Binding a pectinesterase inhibitor domain protein from tea

The site on this pectinesterase inhibitor domain-containing protein from Camellia sinensis poses a mixed chemical problem. Its largely helical surface sets nonpolar patches beside amides and many acidic side chains, so a binder has to cover greasy surface while accommodating the polar groups nearby. The starting design is a 68-residue minibinder that makes most of its contacts through the first of two helices.

Target sequence: MELIKTRVLLTIAISSLILGTFTGEATDTSAEAPTPVSSISSSPSSSPASSPSSEIPDSLEKFITIGINSADEGIKQAQNLLEDSSTSSAVSVCLKQCVENFGYAVDDLKKALDDIAANDNYLLSEDLAAASSDVAGCEQCFEEMVGGNNPVAEFDKAVKFTTSHCLSMLDYTS

Starting binder: DPFKAKLLSLLLKRKAERFGRLMRRAAYLLAKAAGDSERSAEIINEAIDTTIDYIKDVIDTTYDVLNN

Predicted complex (target, then binder):
């Protein structure tokens, strides 16, 4: 009993520290408010000497833009459903989470566009993977809290598909 | 309320995962600014990922204890 009580208190304390850190971050941010004044990037832009390097960034920008548009449509659809009085409280909870998740995905995909301009393929692949993970939260909420039947699943899948395709393109050219 | 406890557990795990990604991004940017190698960022990323996995396990344990 005392050992279990101690574990519970420690866990609550750790969770509070995580929430406190996130609150500081979430209150200001999206982490973009402090433009990570990547001007500290006195930029070691050694361009990789790939032959058709201008064609690959253009293709990546196209797919990333498709992902952004898909996430924006997901936000609109989720908000429309939230205004529908027939939407159950459990579905409403997950739709609110999906709006947040799609918003994070848009932010991450916009960072991916910046990474293309900075010629930083490492950060580009990290930001693409982050966008894919963001939309997974929306699907996970419906799976675990509602039991499936995600009404915005097509937009989750579109973001995942475009980010996976972009990541494959980066992997192929490295 | 079991619904609220399950929801909170899910949301806290998602927040931990997002925090881990932000920490990985920061570690890379600091290594890049210092002129350090990507290998140094990868070592720090492994520590971050391990820490986040531990936090997620603690969240799951707490949920299990509270619902027993």
């Amino acid at each position: 009993m005392e050992l279990i009580k101690t574990r519970v208190l420690l866990t609550i304390a750790i969770s509070s520290l995580i929430l406190g850190t996130f609150t500081g971050e979430a209150t200001d941010t999206s982490a973009e408010a402090p433009t990570p004044v990547s001007s500290i990037s006195s930029s070691p832009s050694s361009s990789p000497a790939s032959s058709p390097s201008s064609e690959i960034p253009d293709s990546l920008e196209k797919f990333i833009t498709i992902g952004i548009n898909s996430a924006d449509e997901g936000i609109k659809q989720a908000q429309n459903l939230l205004e529908d009085s027939s939407t159950s409280s459990a579905v409403s909870v997950c739709l609110k989470q999906c709006v947040e998740n799609f918003g994070y995905a848009v932010d991450d995909l916009k960072k991916a566009l910046d990474d293309i301009a900075a010629n930083d393929n490492y950060l580009l692949s990290e930001d693409l993977a982050a966008a894919s993970s963001d939309v997974a939260g929306c699907e996970q909420c419906f799976e675990e809290m509602v039991g499936g039947n995600n009404p915005v699943a097509e937009f989750d899948k579109a973001v995942k598909f475009t980010t996976s395709h972009c990541l494959s393109m980066l992997d192929y050219t490295s | 309320d079991p619904f609220k406890a399950k929801l909170l557990s899910l949301l806290l795990k998602r927040k931990a995962e997002r925090f881990g990604r932000l920490m990985r991004r920061a570690a890379y940017l600091l290594a890049k600014a210092a002129g350090d190698s990507e290998r140094s960022a990868e070592i720090i990323n492994e520590a971050i990922d391990t820490t986040i996995d531990y936090i997620k396990d603690v969240i799951d344990t707490t949920y299990d204890v509270l619902n027993n």

All structures and binding changes here come from computational prediction, with no laboratory measurement. Each step mutates the reference, meaning the best binder so far, and is compared with it.

Step 1. L11→I and L22→T are made together in the first helix. Binder L11 rests against target Q97, while L22 has no stable contact. Put simply, the pair is predicted to leave the binder sticking about as tightly as before. I11 only grazes Q97, and T22 also lacks a partner. The binder shifts, losing a contact with target F22 and bringing its second helix against target Y122, changes that may offset each other. Neither mutation is kept.

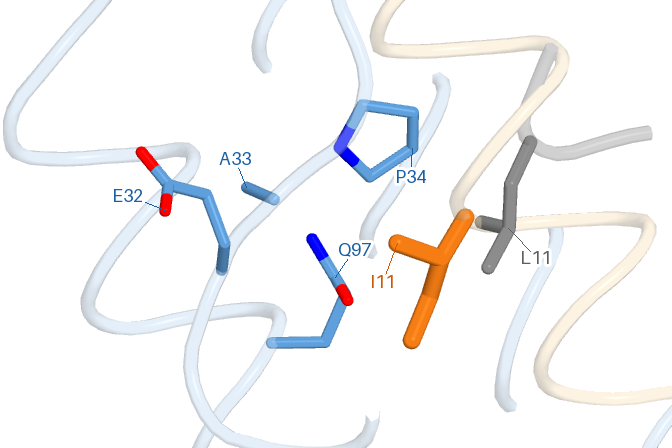
L11→I near target Q97, with the old side chain gray, the new one orange and target residues blue. Dashes in these pictures mark polar contacts in a single prediction; the text goes by what most predictions agree on, which may be fewer bonds.

Step 2. R14→F is paired with F19→Y. Binder R14 hydrogen-bonds to target Q140 and the S133 backbone and lies against G137, while F19 touches target F22. With these mutations, the complex is expected to form about as readily. In a shifted pose, F14 meets target N101, Y104, D134 and G137, and Y19 meets target I18. Ring packing may make up for the lost hydrogen bonds. The reference is unchanged.

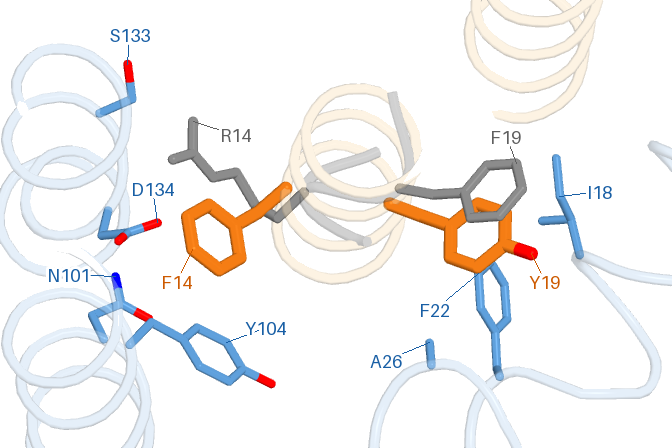
R14→F and F19→Y, with target residues including I18, F22, N101, Y104, S133 and D134.

Step 3. F3→W enlarges a ring at the start of the first helix, where it sits on target A90 and M145. Against the target, this form is predicted to perform better than the reference. W3 keeps those contacts, reaches target V93 and hydrogen-bonds to the M145 backbone, although binder N45 loses its bond to target Y122. The indole probably helps by covering more of the nonpolar patch and supplying a donor. This becomes the reference.

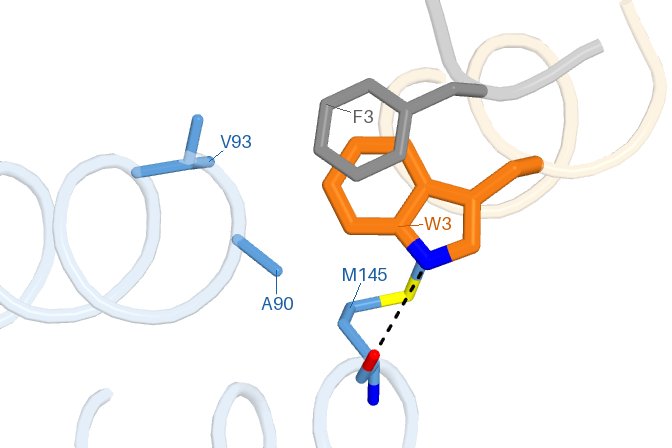
F3→W beside target A90, V93 and M145.

Step 4. A31→G removes a methyl group late in the first helix, at a position with no lasting target contact. For this variant, predicted affinity rises sharply. G31 has no contact either. Elsewhere, binder L29 settles onto target L123, binder D57 comes near the like-charged target E100, and binder R24 loses its salt bridge to target E126. These changes do not readily explain so large a gain, which may be indirect. G31 is carried forward.

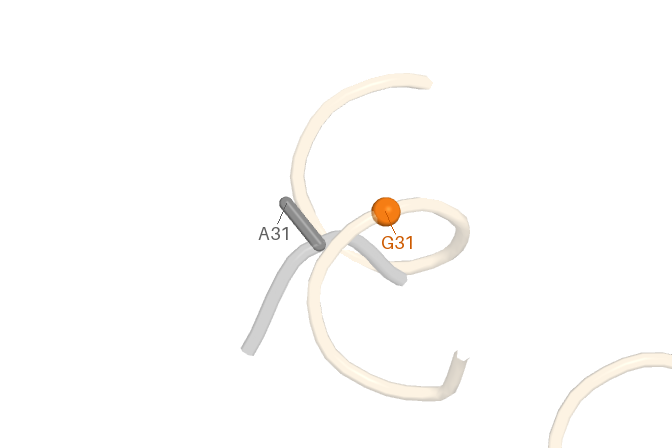
A31→G, with no target residue close enough to draw.

Step 5. L11→E puts a carboxylate in place of the leucine lying against target Q97. The variant is predicted to lose much of its affinity. E11 hardly reaches Q97, and as the pose moves, binder L10 leaves target C141 for E144, with which binder K6 gains a salt bridge. Since isoleucine is tolerated in step 1, the likely problem is negative charge near an acidic surface. L11 stays.

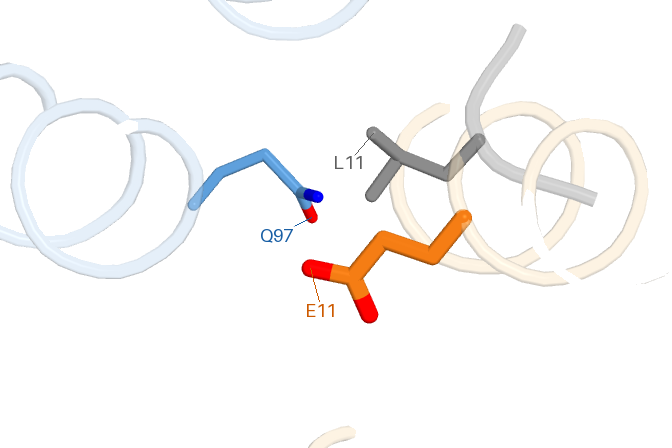
L11→E beside target Q97.

Step 6. K15→I replaces the lysine that forms a salt bridge with target E100. Put simply, the mutation makes the modelled binder stick less tightly. I15 finds no regular partner, and the binder shifts. Binder R24 regains its salt bridge to target E126, but that apparently does not repay the loss at E100. K15 is retained.

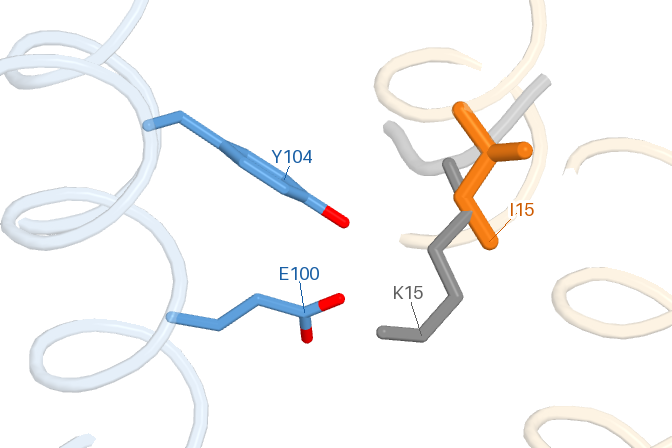
K15→I near target E100 and Y104.

Step 7. R18→L and M23→L come together. Binder R18 lies on target Y104 and forms salt bridges with D108 and D134, close to the positive K111, while M23 touches target F22. With both mutations, the complex is expected to form far less readily. L18 keeps only the Y104 contact, and L23 loses F22. In the altered pose, binder R14 gives up its hydrogen bonds and pairs with D134. The missing R18 salt bridges are a plausible cause, but the two mutations cannot be separated here. Both are dropped.

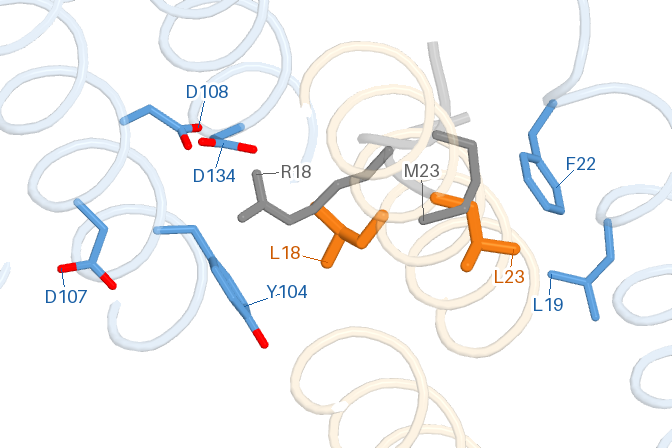
R18→L and M23→L, with target residues including F22, Y104, D108 and D134.

Step 8. R18→F changes the same arginine alone, replacing the side chain that spans target Y104, D108 and D134. Against the target, this form is predicted to perform much worse than the reference. The complex has no reliable placement, so new contacts cannot be described. Together with step 7, this suggests that the site needs positive charge here and that nonpolar bulk is no substitute. R18 stays.

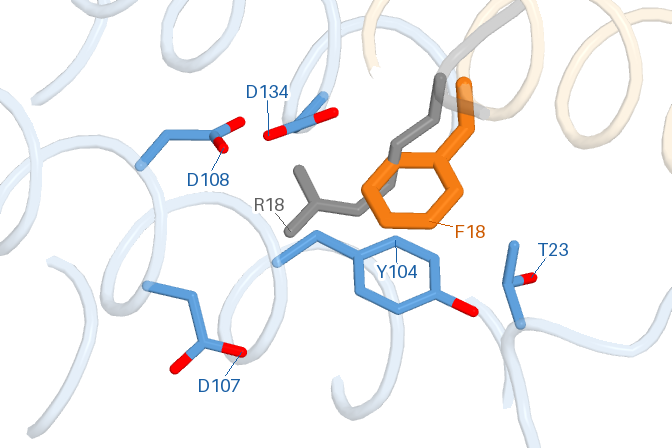
R18→F with target Y104, D107, D108 and D134.

Step 9. L29→F puts a ring where binder leucine meets target L123. For this variant, computed affinity falls steeply. F29 still touches L123, but the binder moves and its R25 loses a salt bridge to target D115. The larger, stiffer side chain may fit only by displacing the helix from a better position. The reference stands.

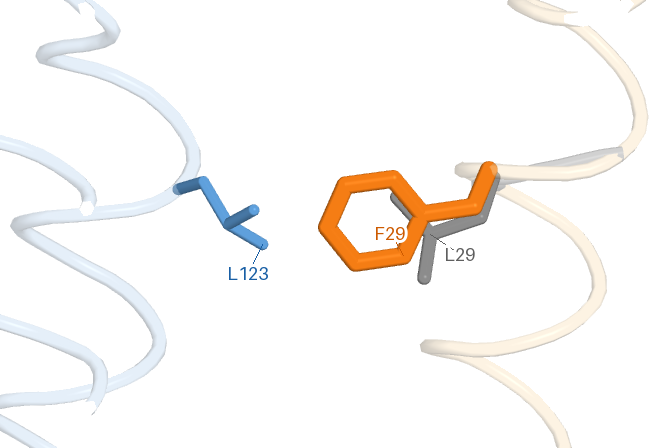
L29→F beside target L123, with the old binder overlaid on the new pose.

Step 10. A27→F enlarges a small first-helix residue that touches target F22. The variant is expected to keep roughly the affinity of the reference. The pose adjusts, and F27 makes no persistent target contact, suggesting that the alanine's contact contributes little. The mutation is not adopted.

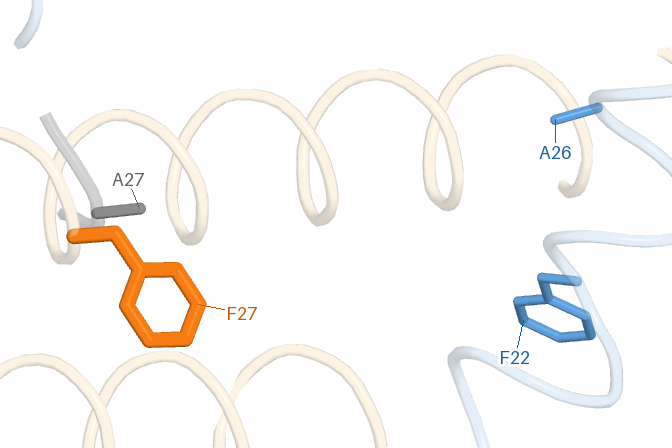
A27→F near target F22 and A26.

Step 11. L7→E introduces an acid where binder leucine packs against target V93 and M145. Put simply, the binder is predicted to stick less tightly. E7 keeps V93 but loses M145, and in the shifted pose binder L10 leaves target C141. Binder R18 gains a salt bridge to target D107, but this probably cannot offset placing a charge on a nonpolar patch. L7 remains.

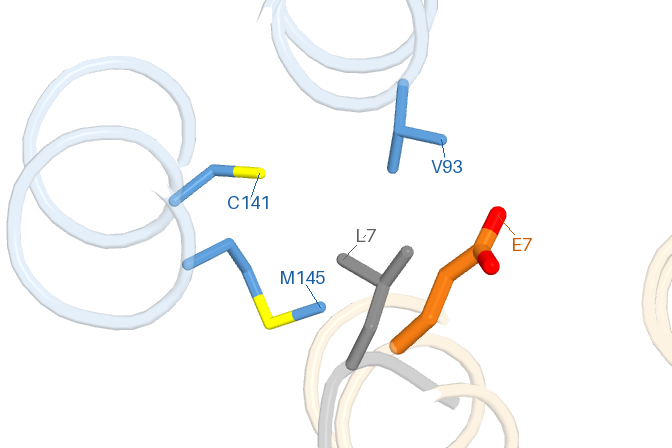
L7→E with target V93, C141 and M145.

Step 12. R24→Y replaces an arginine that has no consistent target partner in the reference. With this mutation, the modelled complex forms about as readily. Y24 hydrogen-bonds to target Y122 as the binder shifts. The new bond may merely replace bonds to water, leaving little net benefit. R24 is kept.

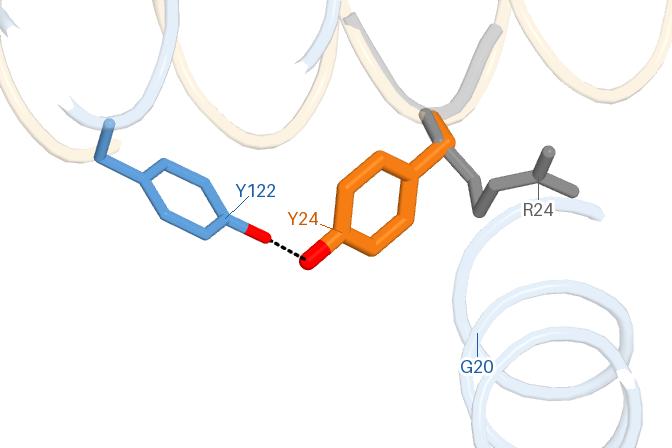
R24→Y near target G20 and Y122, with the old binder overlaid on the new pose.

Step 13. R14→Q is combined with I59→K in the second helix. Binder R14 hydrogen-bonds to target S133 and Q140 and lies against G137, while I59 only brushes target I12. Against the target, this form is predicted to outperform the reference. Q14 stays against G137 and hydrogen-bonds to its backbone and to target Q97, N101 and Q140. K59 has no stable contact. The pose moves, bringing binder I48 onto target L10. An amide can both donate and accept hydrogen bonds, which may suit this polar cluster, but neither mutation can be credited alone. Both enter the reference.

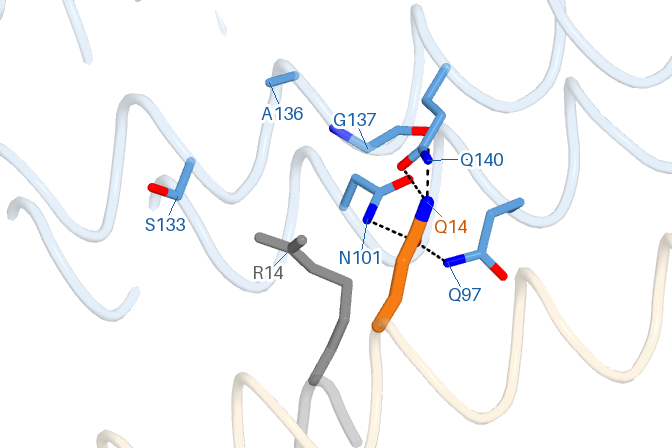
R14→Q among target Q97, N101, S133, G137 and Q140.

Step 14. T51→D changes a second-helix threonine that rests on target I14. For this variant, predicted affinity stays about level. D51 forms a salt bridge with target R7 and touches target V8. The binder shifts, so that its I55 meets R7 and its I48 leaves target L10. The new charge pair seems to balance the lost packing. T51 stays.

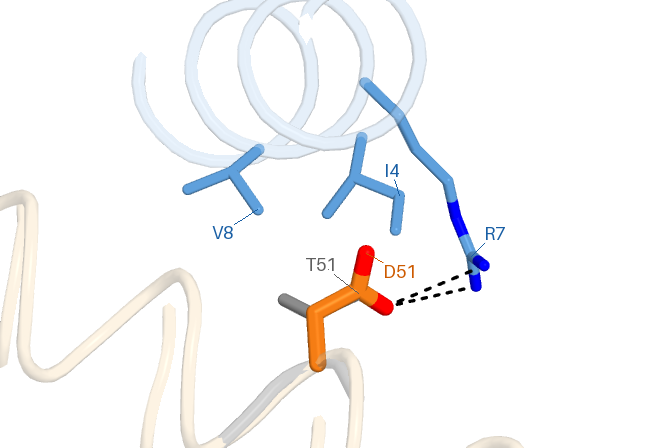
T51→D near target I4, R7 and V8, with the old binder overlaid on the new pose.

Step 15. D49→S removes the second-helix carboxylate that pairs with target R7. The variant is expected to hold about the same affinity. S49 has no regular contact, and binder I48 again comes off target L10 as the pose changes. Neither interaction appears essential. The reference keeps D49.

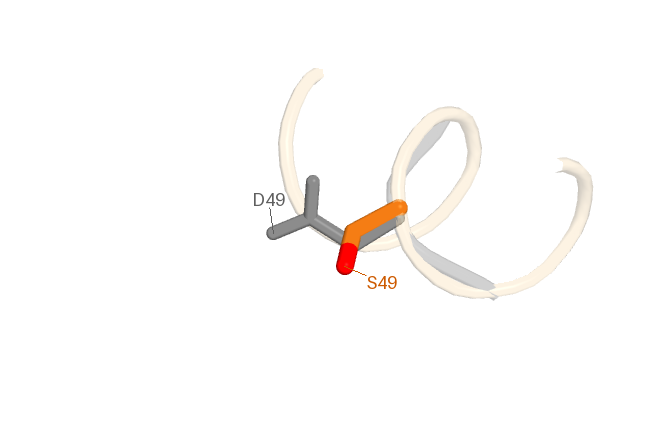
D49→S, with the old binder overlaid on the new pose and no target residue close enough to draw.

Step 16. W3→F restores the original ring where tryptophan covers target A90, V93 and M145 and bonds to the M145 backbone. Put simply, the binder is predicted to stick about as tightly as before. F3 retains only the packing with A90 and M145. The advantage of tryptophan in step 3 therefore seems to depend on the rest of the binder. W3 remains in the reference.

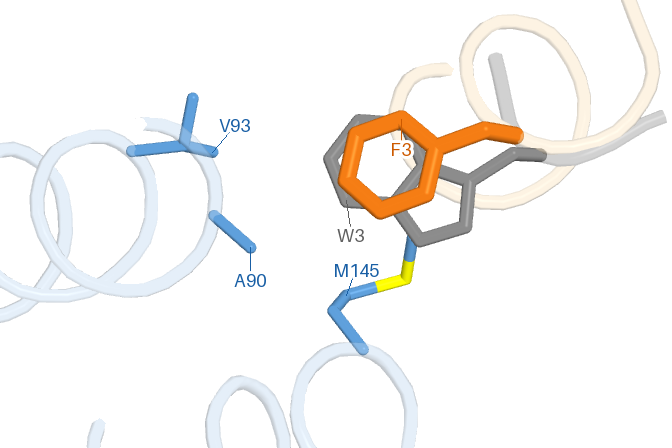
W3→F beside target A90, V93 and M145.

Step 17. L29→H places a polar ring at the leucine that contacts target L123. With this mutation, the complex is expected to form less readily. H29 scarcely reaches L123. Since phenylalanine also fares poorly, this spot probably prefers an aliphatic side chain of leucine's shape to either ring. L29 is retained.

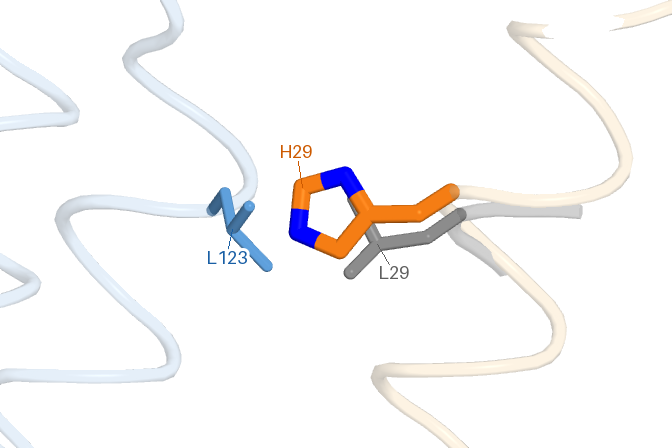
L29→H beside target L123.

Step 18. Q14→W replaces the glutamine that hydrogen-bonds to target Q97, N101, Q140 and the G137 backbone. Against the target, this form is predicted to do worse than the reference. W14 lies on target A136, G137 and Q140 and bonds only to Q140. The binder shifts, and its W3 loses target V93 and the M145 backbone bond. Phenylalanine is tolerated in step 2, in a different background, so the cost may come from the indole's greater bulk as well as the lost bonds. Q14 stays.

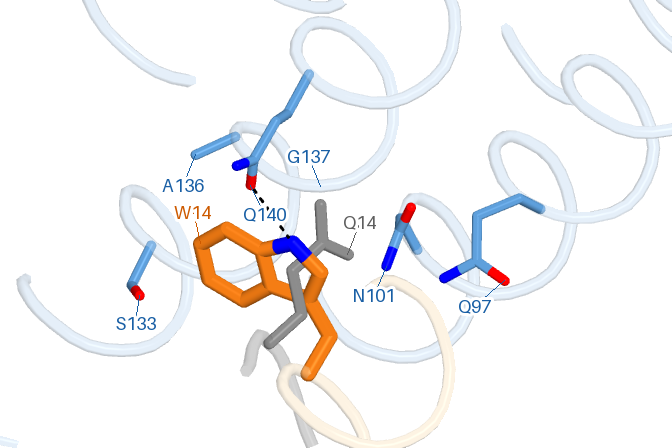
Q14→W among target Q97, N101, A136, G137 and Q140.

The best design overall is the one from step 13, carrying F3→W, R14→Q, A31→G and I59→K. It is predicted to bind far better than the starting design, with a confidently modelled interface.

Final binder: DPWKAKLLSLLLKQKAERFGRLMRRAAYLLGKAAGDSERSAEIINEAIDTTIDYIKDVKDTTYDVLNN

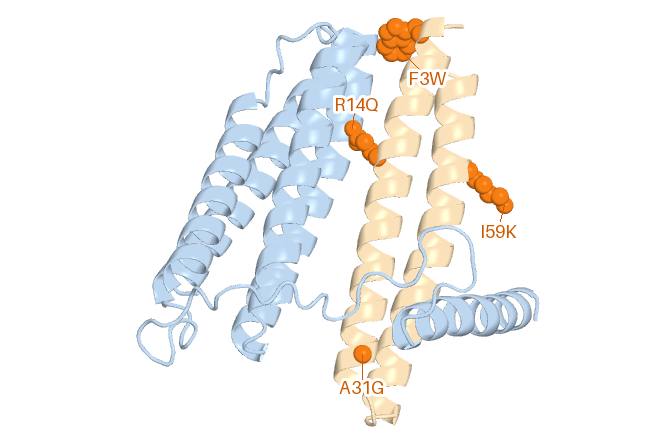
The final complex, with the target pale blue, the binder pale orange and side chains that differ from the start as orange spheres.

The predictions favor a first helix with nonpolar contacts at both ends and positive charge between them. At one end, binder position 3 suits tryptophan or phenylalanine against target A90 and M145, supported by leucine at 7 and an aliphatic residue at 11. At the other, binder L29 fits target L123. In the middle, binder R18 pairs with target D108 and D134, and binder K15 with target E100. Glutamine at 14 suits the neighboring amides, though its gain is seen only together with K59. Glycine at 31 is strongly favored for reasons the contacts leave unclear.

Binder positions 24, 27, 49 and 51 tolerate the changes tried, and an added hydrogen bond or salt bridge need not improve predicted binding. The predictions argue against acids at 7 and 11, nonpolar replacements at 15 and 18, rings at 29 and tryptophan at 14.